Designing a minibinder against a bacterial polymer-forming cytoskeletal protein

The starting design was a 94-residue minibinder that lay strand against strand with its target, a bacterial polymer-forming cytoskeletal protein. Nothing here was measured: every structure and every effect on binding is a prediction.

Target sequence: MSRNNDFAGQYSRIENTTSLKGEIVSSGDFRVDGILEGSIKIKGKIVVGKEGLIDGTINCESADIEGKIKGKINVAGSINLRSTAIVEGEVTIGKLIVESGASLNAKCRMKKDELSDDIKILPKINKDHEKTA

Starting binder sequence: DSEESEDLEAVFNLVYREKPDGSFVLLMKGTATYNGFTESFEIDEEVFEEFMEEYEDVIKDGDFKLVLDPYVELEEDGPPTKFGFNMEFEKKNQ

Predicted starting complex, target first:
């Protein structure tokens, strides 16, 4: 299965042969397999492939990372750091998923926006263990 | 009269990486804030090893994922009794 099928619809892509310095703005999904120095703002999902490198600022709705990121990552929803991911810097997210093998060394800001929903009373743990941090 | 400024926010440093012997490091330190209330938390090596014993069956194959998801626990008419995040280790094949 090709990694290009990580998206439900249209997406843009930086191939691994390409380096870009500057700013990318897209209303759709985006895949980075090359080098980006600067900023990228996506109104959808970003995928950073194993050969991808971003040095700078990322803003998106969700992210799936196999490559390297240094800088600031702002994800409104979930970020998934795959086994080969290396992430350093600052990360702002709603939910963090880190696969075995990944490397993350960051100052994290985790936010849950409650403007549209009530915060429900939750059990203190899920059923995998009895204590949480 | 619109007072939807109550957000859960956690700010923390996190180090996650695998060691050469197949084990891994998970260190966290920071604070969580909800509705003006702040709680501190820390996962050092000793706290993490206690969790590792609990999750040994999930972790030993080396094919797992760590999931952090924020939560708030409230009394119906008072300040939050608990807030922070759930931390789970799961098999990663989905």
């Amino acid at each position: 299965m090709s990694r290009n099928n990580d998206f439900a619809g249209q997406y843009s892509r930086i191939e691994n042969t390409t380096s870009l310095k500057g700013e990318i703005v897209s209303s759709g999904d985006f895949r980075v397999d090359g080098i980006l120095e600067g900023s990228i703002k996506i109104k959808g999902k970003i995928v950073v492939g194993k050969e991808g490198l971003i040095d700078g600022t990322i803003n998106c709705e969700s992210a799936d990372i196999e490559g390297k990121i240094k800088g600031k990552i702002n994800v409104a929803g979930s970020i998934n750091l795959r086994s080969t991911a290396i992430v350093e810097g600052e990360v702002t997210i709603g939910k963090l998923i880190v696969e075995s093998g990944a490397s993350l060394n960051a100052k994290c800001r985790m936010k849950k926006d409650e403007l549209s929903d009530d915060i429900k009373i939750l059990p203190k743990i899920n059923k995998d263990h009895e204590k949480t941090a | 009269d619109s007072e939807e400024s109550e957000d859960l926010e956690a700010v923390f440093n996190l180090v996650y990486r695998e060691k050469p012997d197949g084990s891994f490091v998970l260190l966290m330190k920071g604070t969580a804030t909800y509705n003006g209330f702040t709680e501190s938390f820390e996962i050092d090596e000793e706290v993490f090893e206690e969790f590792m014993e609990e999750y040994e069956d999930v972790i030993k194959d080396g094919d797992f994922k760590l999931v952090l998801d924020p939560y708030v626990e409230l009394e119906e008419d008072g300040p939050p009794t608990k807030f922070g995040f759930n931390m789970e280790f799961e098999k990663k094949n989905q």

Two binder strands made most of the interface. In the first strand, L8, A10, F12, L14 and Y16 formed backbone hydrogen bonds with target K112, M110, C108, A106 and L104, respectively. In the fourth, F64, L66 and L68 paired likewise with target S100, V98 and L96. Nonpolar binder side chains covered target L96, V98, L104, C108 and M110, while salt bridges joined binder E9 to target R109 and binder K92 to target E99. Each step below made replacements in the parent sequence, meaning the best binder up to that point.

1. S5T left predicted binding about the same, and the parent sequence stayed. Neither serine nor threonine at this loop position kept a lasting contact with the target.

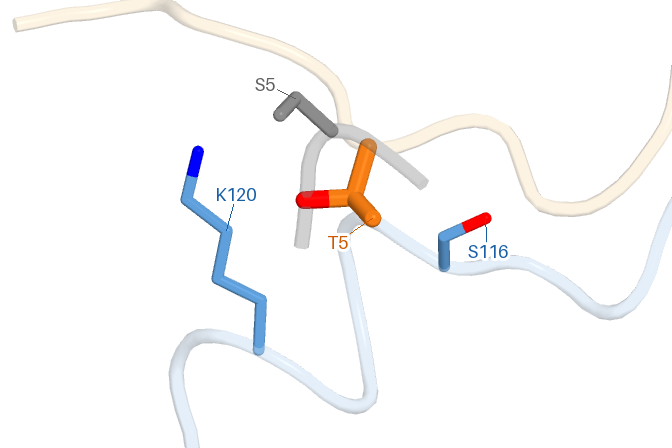
S5T with target S116 and K120, showing the old side chain in gray, the new one in orange and target residues in blue. These views use one predicted model apiece and draw its polar contacts as dashes; the text counts only contacts that most of the models share.

2. F12L scored below the parent sequence and was dropped. In the first strand, phenylalanine had lain against both target C108 and M110. Leucine kept the backbone bond and the contact with C108 but no longer reached M110, which suggests that the larger ring was useful for spanning the two sulfur-containing side chains.

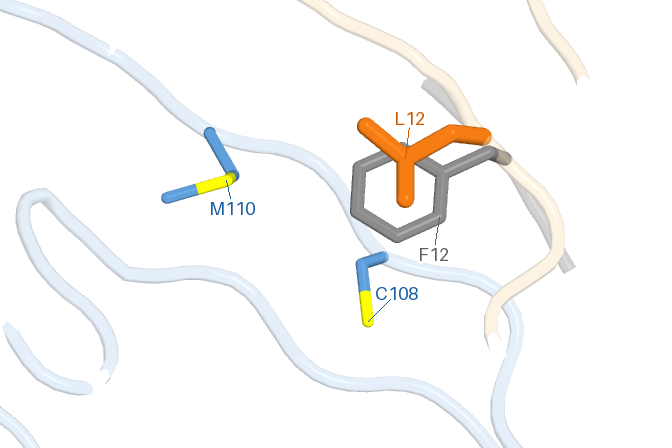
F12L with target C108 and M110.

3. V11M and E18G together scored level with the parent sequence and were not kept. Both lay in the first strand. Methionine rested on target R109 as valine had, while glycine exchanged the glutamate's contacts with target G101 for a backbone bond to target A102. Other hydrogen bonds came and went without net benefit.

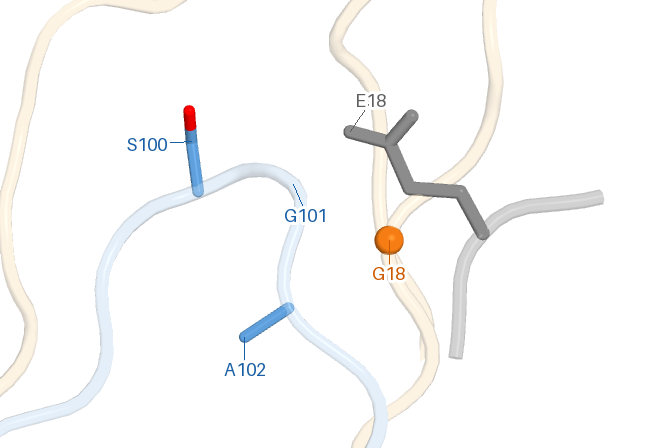
E18G with target S100, G101 and A102.

4. Y55N with E88R made no appreciable difference to predicted binding, so neither was retained. Position 55, in the binder's helix, had no stable target contact before or after. The arginine, in the sixth strand, brought a positive charge near the likewise positive target K95. New contacts elsewhere, with target L115 and L122, may have offset that repulsion.

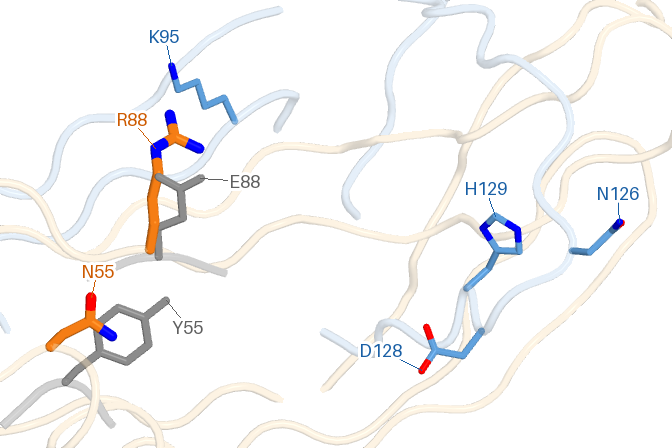
E88R and Y55N with target K95, N126, D128 and H129.

5. D69E made predicted binding stronger and entered the parent sequence. Aspartate in the fourth strand had touched target K95; glutamate, longer by a methylene group, also formed a salt bridge with it. The extra reach plausibly helped, although the binder also shifted and brought its Y34 and V72 against target L115.

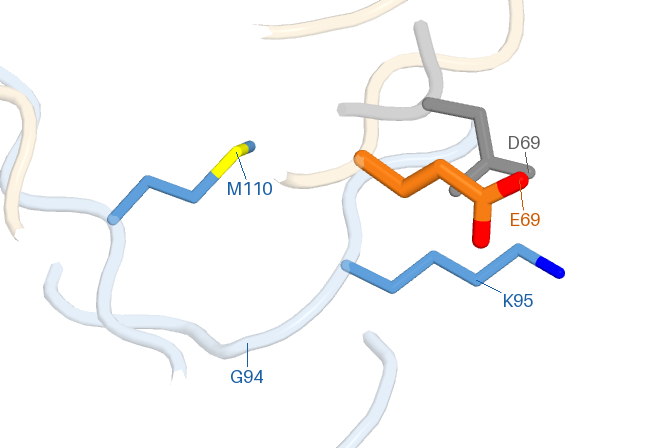
D69E with target G94, K95 and M110.

6. A10I and L66I gave a design more likely to bind, by the model, and both were carried forward. Alanine had met target M110 only through a backbone bond, whereas isoleucine added a nonpolar contact. Position 66 kept its backbone bond to target V98. As the binder moved, its L68 also reached M110, and the contacts with target L115 disappeared. Better coverage of the methionine is a reasonable explanation, as is isoleucine's preference for strands, but neither replacement was tested alone.

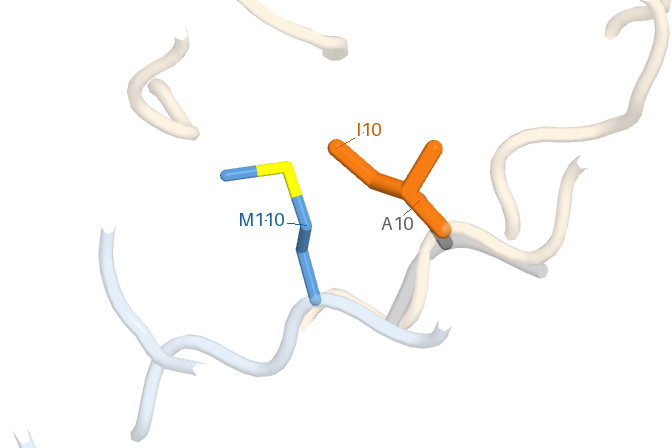
A10I with target M110.

7. With F12Q and E73Q, predicted binding was weaker, and the pair was discarded. The polar glutamine at position 12 held on to target C108 but lost target M110. At position 73, in the fourth strand, a marginal contact with target L122 became fuller. The resemblance to step 2 points to the missing phenylalanine as the likely cost, though this step did not separate the two replacements.

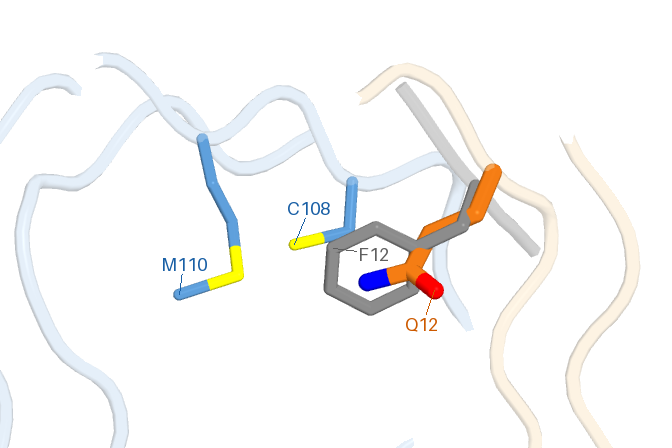
F12Q with target C108 and M110.

8. D7A with F64H scored below the parent sequence, which was retained. Alanine removed a negative loop charge from beside target D113, ordinarily a relief. Histidine preserved the phenylalanine's backbone bonds and contact with target S100, though the binder sat differently. These contacts did not explain the decline.

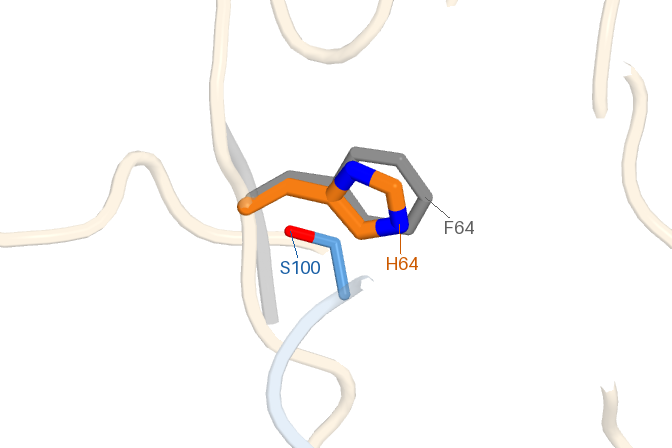
F64H with target S100, the old binder superimposed on the new pose.

9. E9Q and L68G left the design less likely to bind, by the model, and were rejected. Neutral glutamine lost the salt bridge to target R109 and the contact with target K111. Glycine kept its backbone bond to target L96 but had no side chain to cover L96 and M110. The binder shifted, picking up other contacts while its L8 lost the backbone bond to target K112. Either replacement could have been costly.

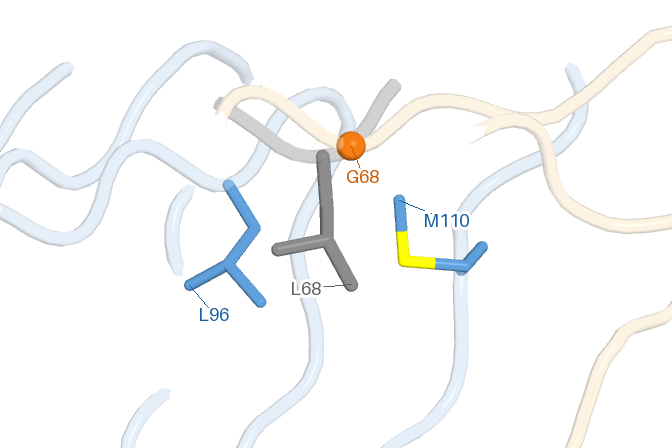
L68G with target L96 and M110.

10. E6K scored about the same as the parent sequence and was not adopted. The loop glutamate had been close to the like charge of target E114, and lysine made contact with that residue. The charges were better matched, but no salt bridge formed.

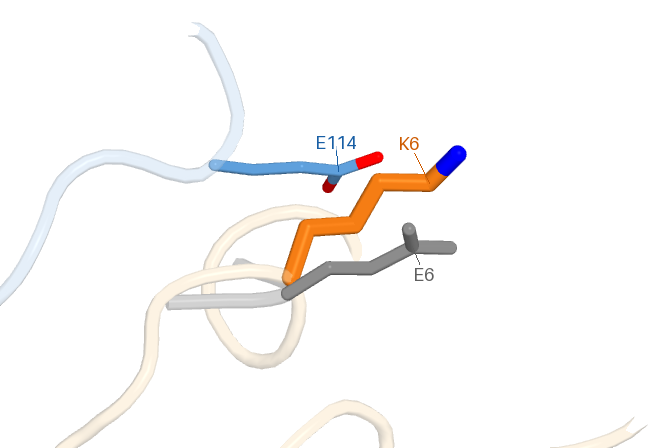
E6K with target E114.

11. After E6Y, predicted binding was essentially unchanged, and the parent sequence stood. Tyrosine removed the negative charge near target E114 but found no lasting partner of its own.

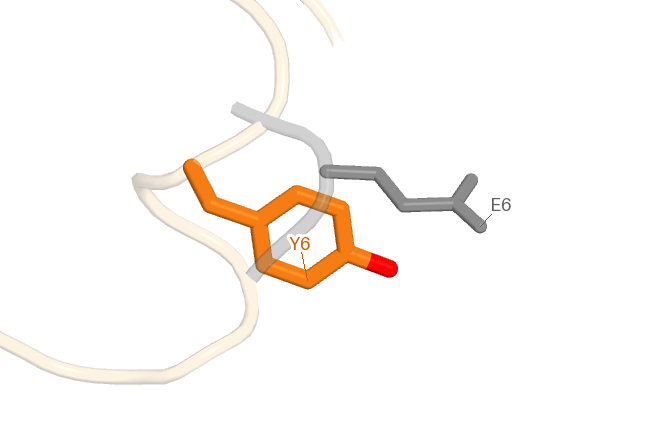
E6Y, with the old binder superimposed on the new pose.

12. E6R was about as likely to bind as the parent sequence, by the model, and was set aside. Arginine only grazed target E114. Together, the lysine, tyrosine and arginine results suggest that this repulsion cost little, perhaps because water screens charges on a loop.

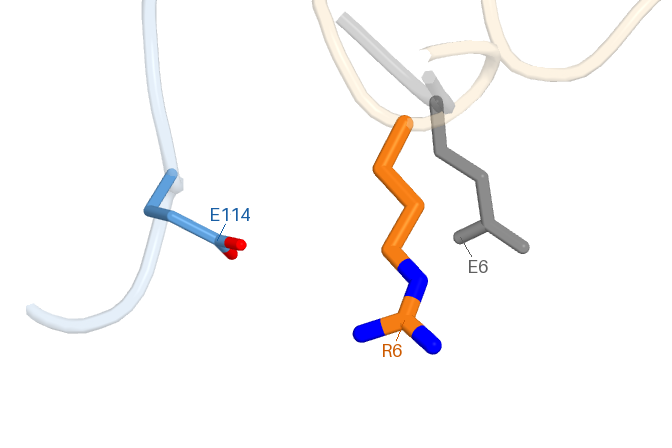
E6R with target E114.

13. Y16I scored on a par with the parent sequence and was not kept. In the first strand, isoleucine retained the backbone bond to target L104 and the contact with target V98, while its side chain met target L104 instead of A102. The binder moved, and its L68 lost touch with target M110. A smaller nonpolar residue was apparently tolerated here.

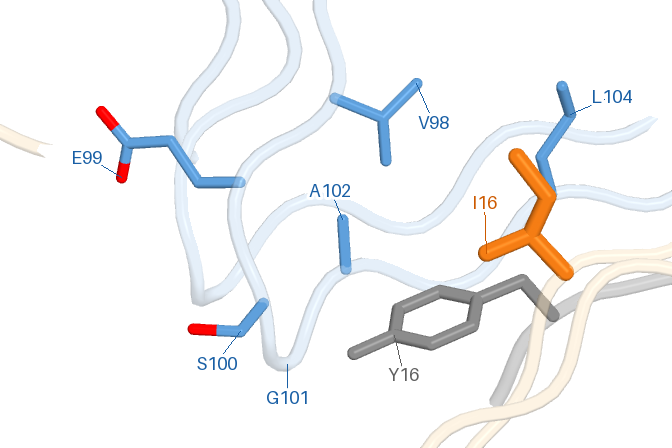
Y16I with target V98, A102, L104 and nearby residues.

14. E9D and Y16F produced stronger predicted binding, and both joined the parent sequence. The shorter aspartate kept the salt bridge to target R109 but gave up target K111. Phenylalanine kept the backbone bond to target L104 and stayed against target V98, now touching target S100 instead of A102. A ring without a hydroxyl may suit this largely nonpolar site, but the gain cannot be assigned to either replacement alone.

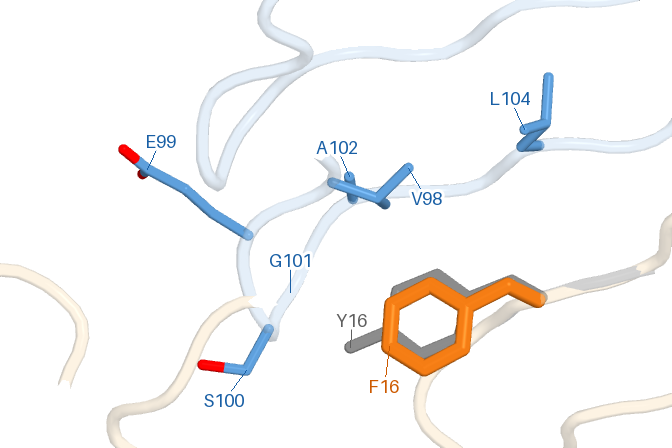
Y16F with target V98, S100, L104 and nearby residues.

15. I10M with F16W weakened predicted binding, so the parent sequence stayed. Methionine made the same kinds of contact with target M110 as isoleucine. Tryptophan remained on target V98, touched A102 instead of S100, and added a hydrogen bond to the backbone of target E99. The contacts gave no clear cause; methionine's flexibility or tryptophan's bulk may have outweighed the added bond.

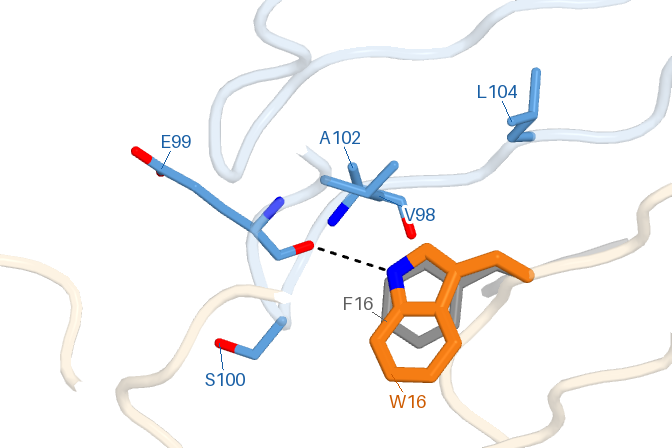
F16W with target V98, E99, S100, A102 and L104.

16. V15A and D77F scored below the parent sequence and were dropped. Valine in the first strand had only brushed target L104 and N105, and alanine lost even that. Loop position 77 had no persistent target contact in either form. Yet the binder shifted and, despite some new contacts, its L14 and F16 lost their backbone bonds to target A106 and L104. Valine favors strands more than alanine does and may have supported that pairing, although an effect of D77F cannot be excluded.

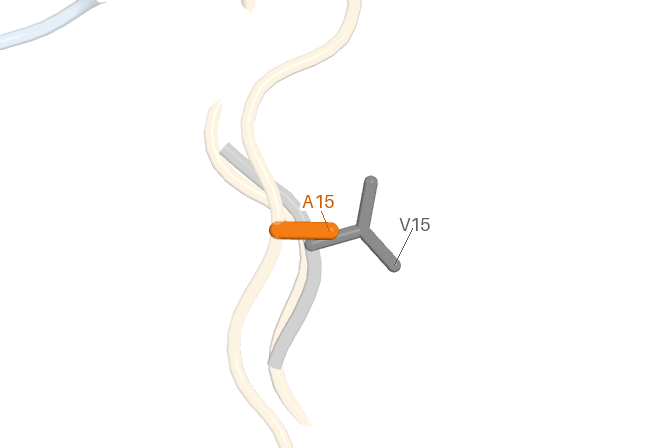
V15A, with the old binder superimposed on the new pose.

The best design was the one from step 14. It carried E9D, A10I, Y16F, L66I and D69E, scored far above the starting design, and had a confidently predicted interface.

Final binder sequence: DSEESEDLDIVFNLVFREKPDGSFVLLMKGTATYNGFTESFEIDEEVFEEFMEEYEDVIKDGDFKIVLEPYVELEEDGPPTKFGFNMEFEKKNQ

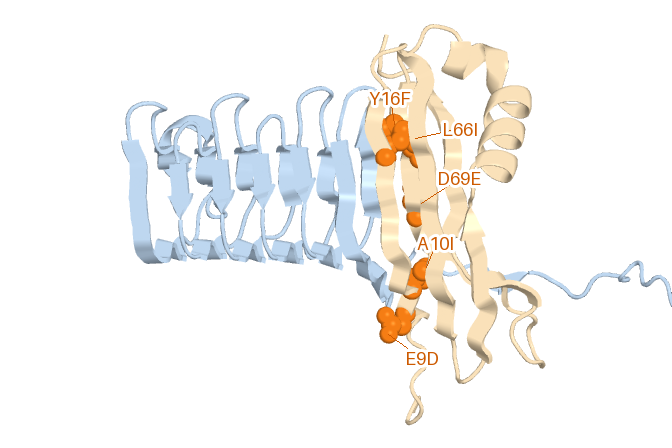
The final complex, with the target in pale blue, the binder in pale orange and side chains changed from the start as orange spheres.

Against this target, the predictions favored a binder that paired its backbone along two stretches: binder positions 8 to 16 with target K112 to L104, and binder positions 64 to 68 with target S100 to L96. On that framework they favored substantial nonpolar side chains. Binder I10, F12 and L68 surrounded target M110, binder L14 covered target L104 and C108, and binder F16 lay on target V98, with F64 and I66 completing the fourth-strand pairing. Acidic residues suited binder position 9, facing target R109, and position 69, facing target K95. Glutamate outscored aspartate at 69, although its salt bridge was absent from the final model.

The predictions argued most directly against replacing binder F12 with a residue that fails to reach target M110. Paired replacements gave less certain warnings against neutralizing position 9, removing the side chain at 68, or placing methionine at 10, alanine at 15, tryptophan at 16 or histidine at 64. The replacements tried at binder loop positions 5 and 6 brought no predicted gain.